The target was the IraD/Gp25-like domain-containing protein.

Target sequence: MAQYTITNQPTPVDFECNNDILERTLQNCKNLLMTRMGEIPYDRYRGFDQTLYELPIQEMNEALVPELDRLMMWEPDAEVVEAEARIDENGECLITMTVEINLEES

Starting minibinder sequence: SKKYNAPLYPEFDKDGNAYLEDLQTGEAIEMPLEELIDFLENLGPYEKEEGMSEEEYERAKKIQKQSTRKSLKVLRKLREERENQ

A model of the two together, with the target as the first chain:
């Protein structure tokens, strides 16, 4: 069982993994976090609820893990372990999500 | 067994009543808590839709299985909490 940290920042993601399936799974988790809810018409709820960004940071943190649990249902090989939102030095909301990856043979 | 070809997840109304939300459409499945749990416990496997590739089908099955498991965990915890009041 390995844990990985993913953020909503547009920085390169380098997980130093030797497993193409693992890398694709982590990339999908990142893509889900960066996709706006409603952006995909076929799967309207496949994306992050943007209304959370409108909440005071305390309330956002209270709603964050439940929202990410819902969001990560679109990647069944990942499970949210913890998450945090904070306001960075530029006034932007930084989300840090830790996921546990389970690549069981299906 | 019951059939529903979409991932479901519990949501709560303003009065604290649980319902299941269809994560593809946003539609609500509203029934008493015990019936929601029974529905999920008897939910049949995802059925392949016309035009779906084998890869899409396998992934959709995993997604529905995951959403059902997590939803049952949430709803069963809620039931337990209500029994302890």
């Amino acid at each position: 069982m390995a844990q990985y940290t993913i953020t909503n920042q547009p920085t390169p993601v380098d997980f130093e993994c030797n497993n193409d399936i693992l890398e694709r799974t982590l990339q999908n988790c990142k893509n889900l976090l960066m996709t706006r809810m409603g952006e995909i018409p076929y799967d309207r709820y496949r994306g992050f609820d943007q209304t959370l960004y409108e909440l005071p940071i305390q309330e956002m943190n209270e709603a964050l893990v439940p929202e990410l649990d819902r969001l990560m249902m679109w990647e069944p090989d990942a499970e949210v372990v913890e998450a945090e939102a904070r306001i960075d030095e530029n006034g932007e909301c930084l989300i840090t999500m830790t996921v546990e990856i389970n690549l069981e043979e299906s | 067994s019951k059939k529903y070809n979409a991932p479901l997840y519990p949501e709560f109304d303003k009065d604290g009543n649980a319902y299941l939300e269809d994560l593809q459409t946003g539609e609500a499945i509203e029934m008493p808590l015990e019936e929601l749990i029974d529905f999920l416990e008897n939910l049949g496997p995802y059925e392949k839709e016309e035009g779906m590739s084998e890869e899409e089908y396998e992934r959709a099955k995993k997604i529905q299985k995951q959403s059902t498991r997590k939803s049952l965990k949430v709803l069963r915890k809620l039931r337990e909490e209500r029994e302890n009041q």

All structures were computed, and every effect on binding is a prediction that has not been checked by experiment.

## Candidate 1: L23E+G26Y

Against the starting design, L23E+G26Y was predicted to lose on binding. Binder loop residue Leu23 had rested against target Tyr45 and Arg70 and shared a main-chain hydrogen bond with Tyr45, which Gly26, in the binder's third strand, only grazed. The variant could not be placed reliably. Lost nonpolar packing was one possible cause, and the starting sequence remained the working design.

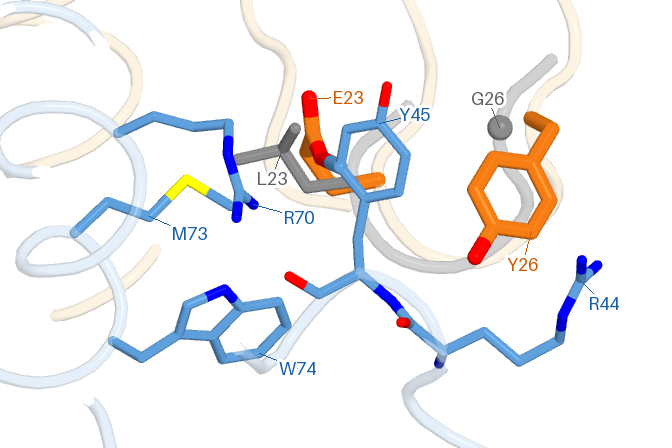
L23E+G26Y near target Tyr45 and Arg70, with old side chains in gray, new ones in orange and target residues in blue. These views use one predicted model apiece and draw its polar contacts as dashes; the description keeps to bonds found in a majority of the models.

## Candidate 2: K62I+Q66D

Once K62I+Q66D was introduced, modeled binding became neither tighter nor weaker. In the binder's second helix, Lys62 had formed a salt bridge with target Asp77, and both it and Gln66 had touched target Pro76. The new arrangement was uncertain, but the tie suggested that neither original side chain was essential. The pair was not kept.

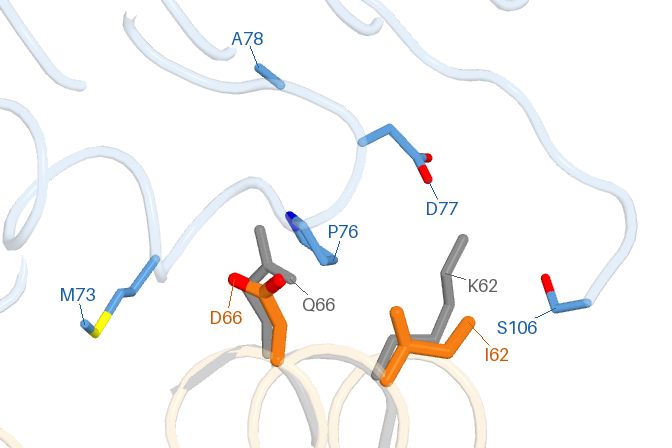
K62I+Q66D superimposed on the working design's pose, near target Pro76, Asp77 and Ser106.

## Candidate 3: Y9M+S67L

The Y9M+S67L variant was expected to bind more weakly than the working design and was set aside. Tyr9, in the binder's first strand, had lain against target Arg70 and Met73, and Ser67, in its second helix, had also met Met73. With no dependable model of the new complex, the loss could not be assigned to either substitution.

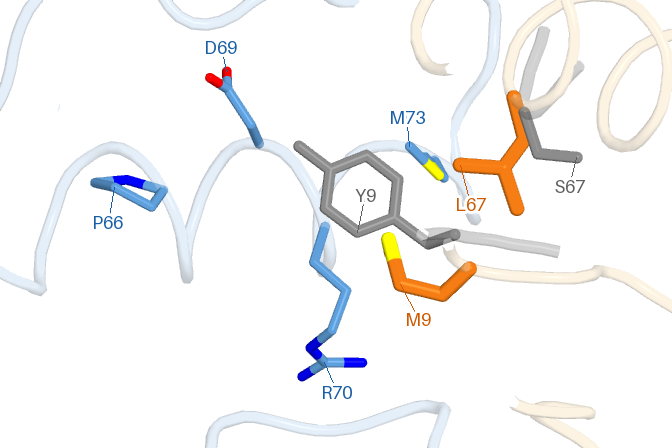
Y9M+S67L overlaid on the working design's pose, beside target Arg70 and Met73.

## Candidate 4: K62R

K62R was of interest because it left predicted binding about where it was. Binder Arg62 preserved the salt bridge to target Asp77 and the contact with Pro76, though not that with Ser106, while binder Leu23 gained contact with target Trp74. One long, positive side chain apparently served as well as the other, and lysine was retained.

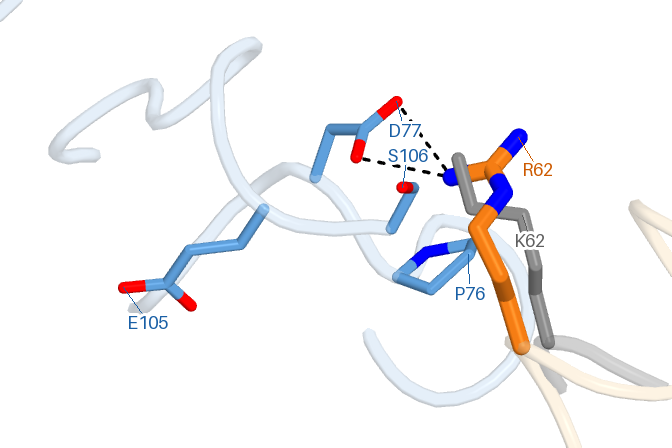
K62R beside target Pro76, Asp77 and Ser106.

## Candidate 5: A60Y+Q66K

Compared with the working design, A60Y+Q66K won on predicted binding. In the binder's second helix, Ala60 had made no lasting contact, whereas Tyr60 hydrogen-bonded to target Asp43 and Arg46 and leaned on Trp74. Binder Lys66 kept the glutamine's contact with target Pro76, added Met73, and hydrogen-bonded to the backbone of Met72, Glu75 and Ala78. A lysine ammonium group suits the carbonyl oxygens exposed where a helix ends, as the target's did here.

Elsewhere, binder Tyr9 gained a hydrogen bond to target Asp69, binder Leu23 reached target Trp74, and binder Arg69 paired with target Glu79. Either substitution could have driven the gain, and both were carried forward.

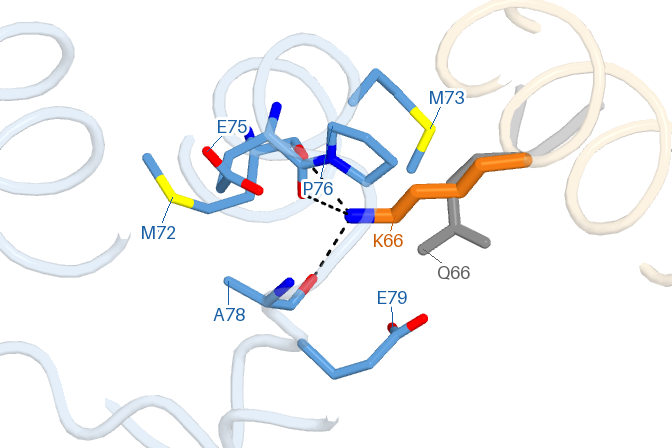
Q66K among target Met72, Met73, Glu75, Pro76 and Ala78.

## Candidate 6: P7Y+T25Q

With P7Y+T25Q in place, computed binding became far weaker. Both positions lay in binder loops, where Pro7 had touched target Trp74 and Thr25 had made a backbone hydrogen bond with target Arg44. No trustworthy pose emerged to show what replaced these contacts, and the pair was dropped.

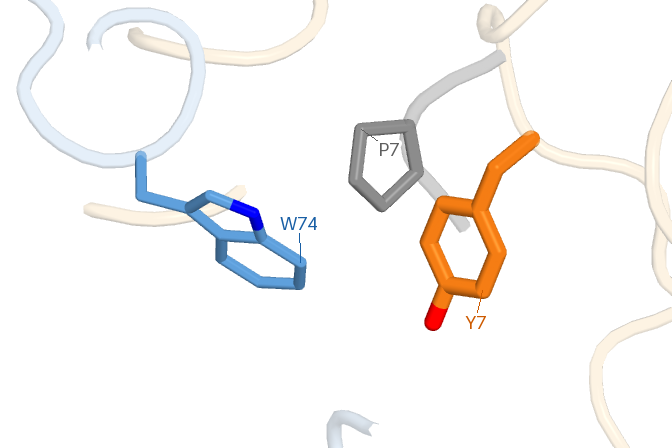
P7Y superimposed on the working design's pose, next to target Trp74.

## Candidate 7: G26I+K66W

The G26I+K66W variant was predicted to bind much more weakly than the working design and was not adopted. Its placement was unresolved, but tryptophan at binder position 66 probably could not reproduce the lysine's hydrogen bonds to the target backbone. Replacing binder Gly26, near target Tyr45, with a branched residue may also have contributed.

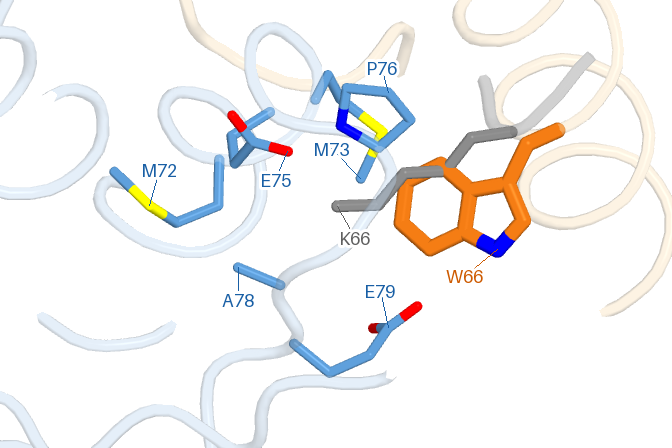
K66W overlaid on the working design's pose, near target Met72, Glu75 and Ala78.

## Candidate 8: E21R+I63V

E21R+I63V merited attention because it greatly improved predicted binding. In the binder's second strand, Arg21 lay against target Tyr45 as the glutamate had, without its hydrogen bond in this model. In the second helix, binder Val63 maintained the isoleucine's contacts with target Trp74 and Pro76. Binder Tyr60 lost its hydrogen bond to target Arg46, and binder Lys62 its salt bridge to target Asp77. These contacts did not explain so large a gain. Both substitutions entered the working design.

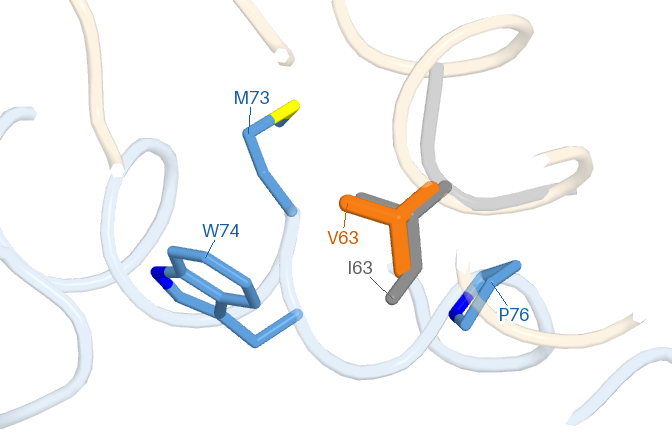
I63V beside target Met73, Trp74 and Pro76.

## Candidate 9: Y9M+L23I

Against the working design, Y9M+L23I lost heavily on predicted binding and was discarded. Binder Tyr9 and Leu23 had both covered target Arg70 and Met73, with the leucine also spanning target Tyr45 and Trp74. The new contacts were uncertain, but removing the ring or moving the leucine's branch point toward the backbone may have spoiled this fit.

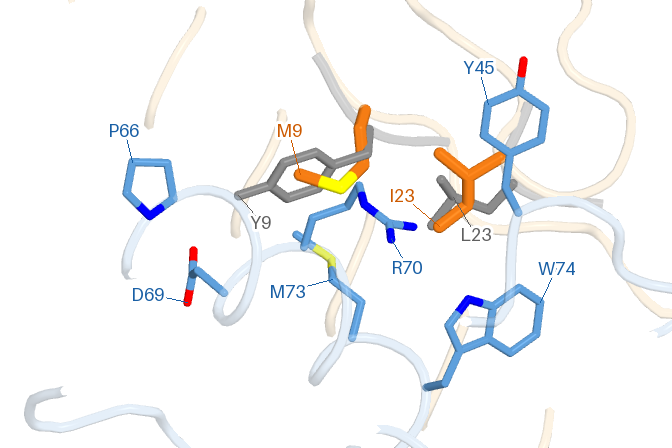
Y9M+L23I near target Tyr45, Arg70, Met73 and Trp74.

## Candidate 10: L23W

Once L23W was introduced, modeled affinity fell sharply. This lone substitution showed that binder position 23 was sensitive in its own right. No reliable pose was obtained, although an indole was plausibly too large for the space among target Tyr45, Arg70, Met73 and Trp74. Leucine stayed.

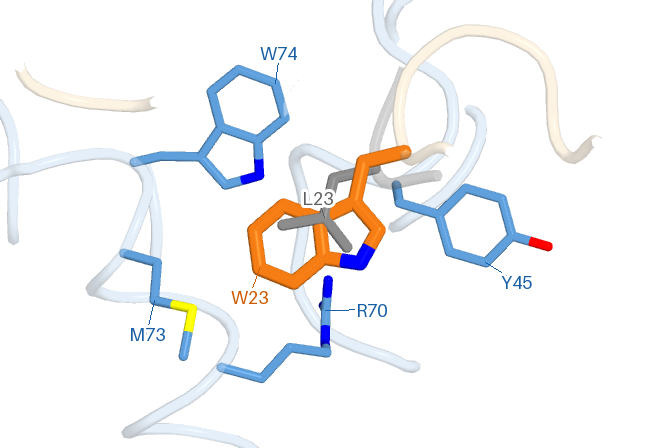
L23W among target Tyr45, Arg70, Met73 and Trp74.

## Candidate 11: P7Y

The P7Y variant was expected to show far weaker binding than the working design. Binder Tyr7 still touched target Trp74, but binder Tyr9, Leu23 and Gln24 lost their hydrogen bonds to target Asp69, Tyr45 and Asp43, respectively. Binder Lys62 regained its salt bridge, evidently without compensating. The larger residue may have unsettled the neighboring contacts, and proline was retained.

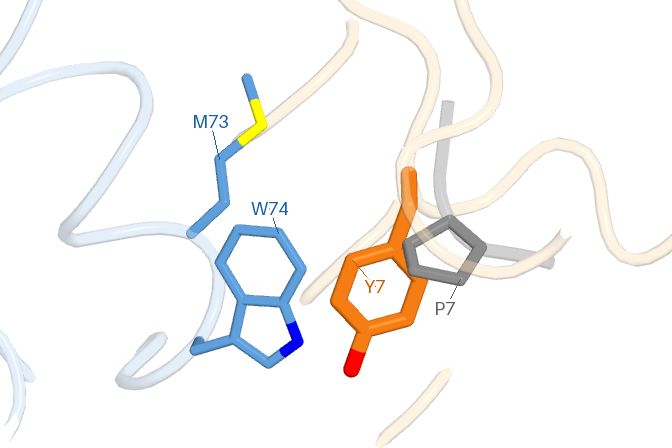
P7Y beside target Met73 and Trp74.

## Candidate 12: D22M+R69H

D22M+R69H was of interest because it severely impaired predicted binding. In the binder's second helix, Arg69 had formed a salt bridge with target Glu79, whereas the shorter, mostly neutral histidine found no stable partner. Binder Asp22, in the second strand, had only brushed target Tyr45, and methionine made no persistent contact. The adjacent Leu23 lost both its packing and its main-chain bond with that tyrosine, and binder Tyr9 lost its bond to target Asp69. Either the missing charge pair or a disturbed loop could have been responsible, and neither substitution was kept.

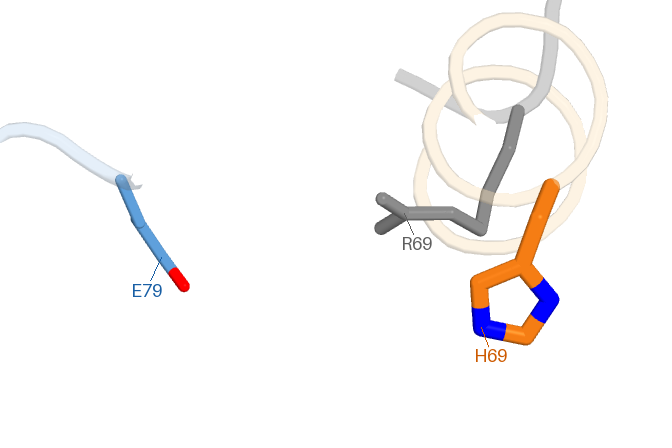
R69H near target Glu79.

## Candidate 13: L23M+K70G

Relative to the working design, L23M+K70G fell far behind on computed binding and was rejected. Binder Met23 held on to target Tyr45 and Trp74 but no longer met Arg70 or Met73. Binder Gly70 gave up the lysine's salt bridges to target Asp69 and Glu79 and its contact with Met73, while binder Tyr60 disengaged from target Asp43. Thinner coverage of the target helix was a likely cause, and glycine may also have loosened the binder's second helix.

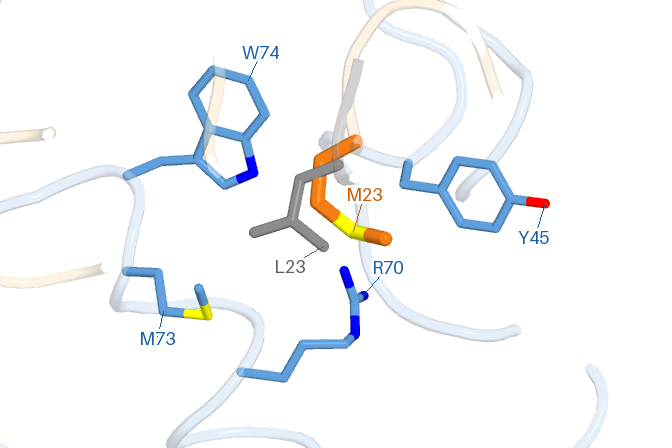
L23M among target Tyr45, Arg70, Met73 and Trp74.

## Candidate 14: Y9F+L23I

After Y9F+L23I was introduced, predicted binding became much weaker, and the working design was left unchanged. Phenylalanine lacked the hydroxyl through which binder Tyr9 could bond to target Asp69, but the complex was too uncertain to interpret. L23I had also been present in candidate 9, which cast suspicion on isoleucine without isolating its effect.

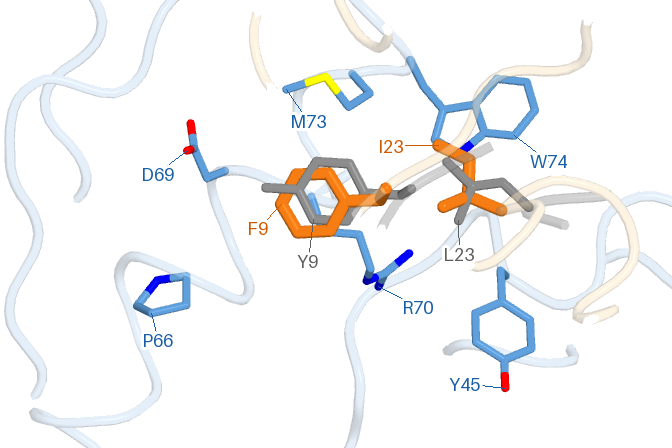
Y9F+L23I near target Tyr45, Asp69, Arg70 and Met73.

## Candidate 15: R21M+Q24W

The R21M+Q24W variant was expected to bind far less tightly than the working design and was not retained. Binder Arg21 had lain against target Tyr45, while binder loop residue Gln24 had hydrogen-bonded to target Asp43 and, main chain to main chain, to Arg44. Hydrophobic replacements may have suited this polar target loop poorly, although no convincing pose was available to confirm this.

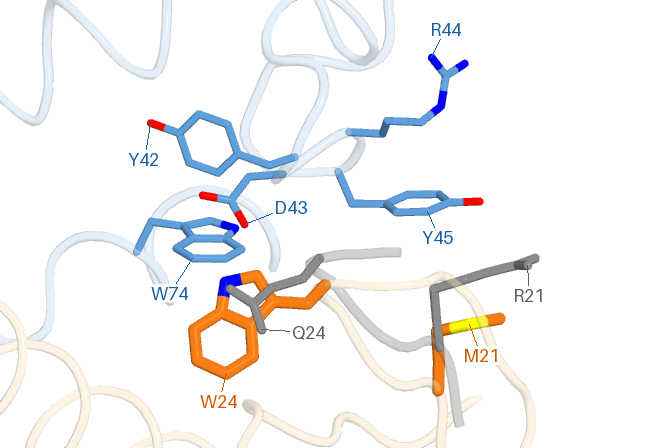
R21M+Q24W beside target Asp43, Arg44 and Tyr45.

## Candidate 16: Y60Q+K66V

Y60Q+K66V merited attention because it greatly reduced modeled affinity. Binder Gln60 lost the tyrosine's hold on target Asp43 and Trp74. Binder Val66 touched only target Pro76 and had no side-chain donor for the target backbone. The salt bridges from binder Arg69 to target Glu79 and from binder Lys70 to target Asp69 also disappeared. The result supported the joint value of the residues introduced in candidate 5, and both stayed.

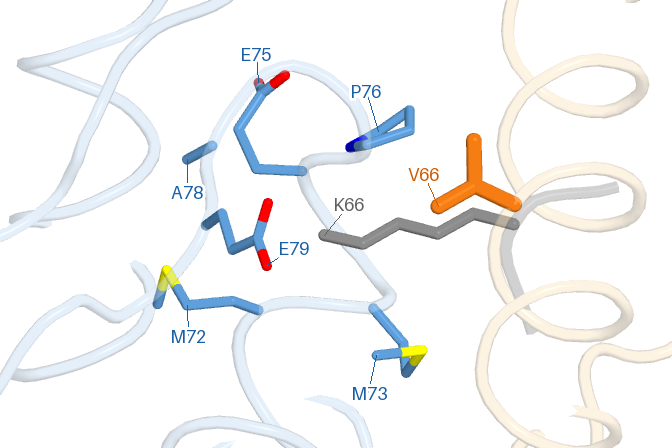
K66V near target Met72, Glu75, Pro76 and Ala78.

## Candidate 17: Y9R

Against the working design, Y9R was predicted to lose on binding by a wide margin. Binder Arg9 formed a salt bridge with target Asp69 and still touched Arg70 and Met73, but binder Lys66 and Lys70 both lost contact with that methionine. The aromatic ring perhaps supported local packing in a way that a new charge pair could not replace. Tyrosine was kept.

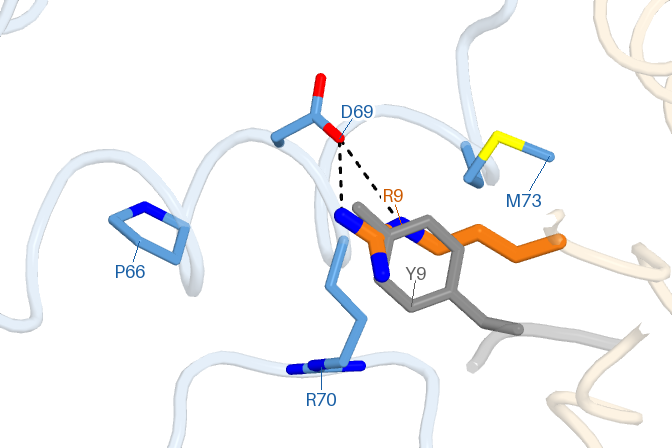
Y9R beside target Asp69, Arg70 and Met73.

## Candidate 18: R59Y

Once R59Y was introduced, predicted binding became tighter. Arg59, in the binder's second helix, had formed a salt bridge with target Glu75. Tyrosine instead lay against target Arg46 and Trp74, hydrogen-bonding to the former and to the backbone of the latter. The added packing, and perhaps the removal of a positive charge near target Arg46, apparently outweighed the lost salt bridge. Binder Tyr9 and Lys70 also lost their polar links to target Asp69, suggesting that these were dispensable. The substitution was adopted.

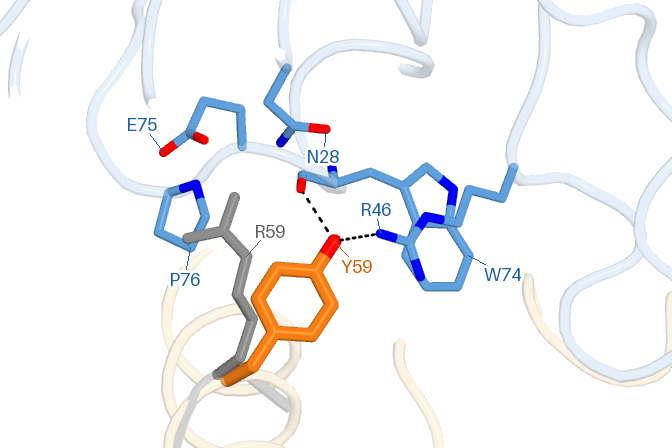
R59Y among target Arg46, Trp74 and Glu75.

## Final design and target preferences

Candidate 18 was the best design overall. It carried E21R+R59Y+A60Y+I63V+Q66K and was predicted to bind far better than the starting design.

Final sequence: SKKYNAPLYPEFDKDGNAYLRDLQTGEAIEMPLEELIDFLENLGPYEKEEGMSEEEYEYYKKVQKKSTRKSLKVLRKLREERENQ

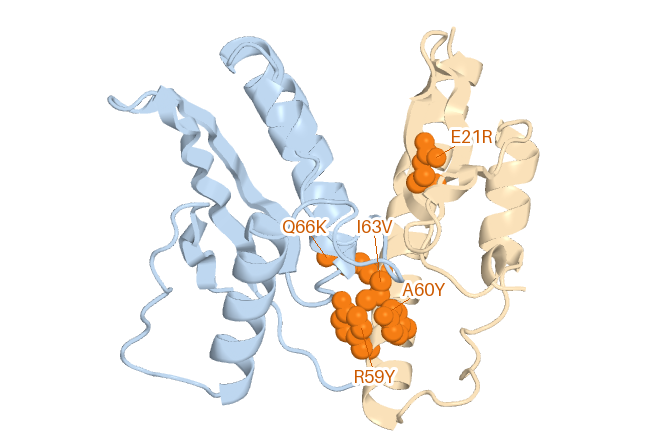
The final complex, with the target in pale blue, the binder in pale orange and side chains that differ from the start as orange spheres.

The predictions favored close packing around target Met73, Trp74 and Pro76, bordered by polar contacts. On the binder's second helix, this meant tyrosines at 59 and 60, which combined packing with hydrogen bonding, a compact valine at 63, and a lysine at 66 that reached the target backbone. Basic residues at binder positions 69 and 70 complemented target Glu79, while position 62 was more tolerant. Outside that helix, the favored binder residues were a small Pro7, an aromatic Tyr9, and Arg21, Leu23 and Gln24 along the target loop from Asp43 to Tyr45. Of the adopted substitutions, only R59Y was assessed alone.

The predictions most directly disfavored bulky aromatics at binder positions 7 and 23 and arginine at 9. Paired substitutions also argued against other replacements for binder Leu23, hydrophobic residues at 21, 24 or 66, and removal of the positive side chains at 69 and 70.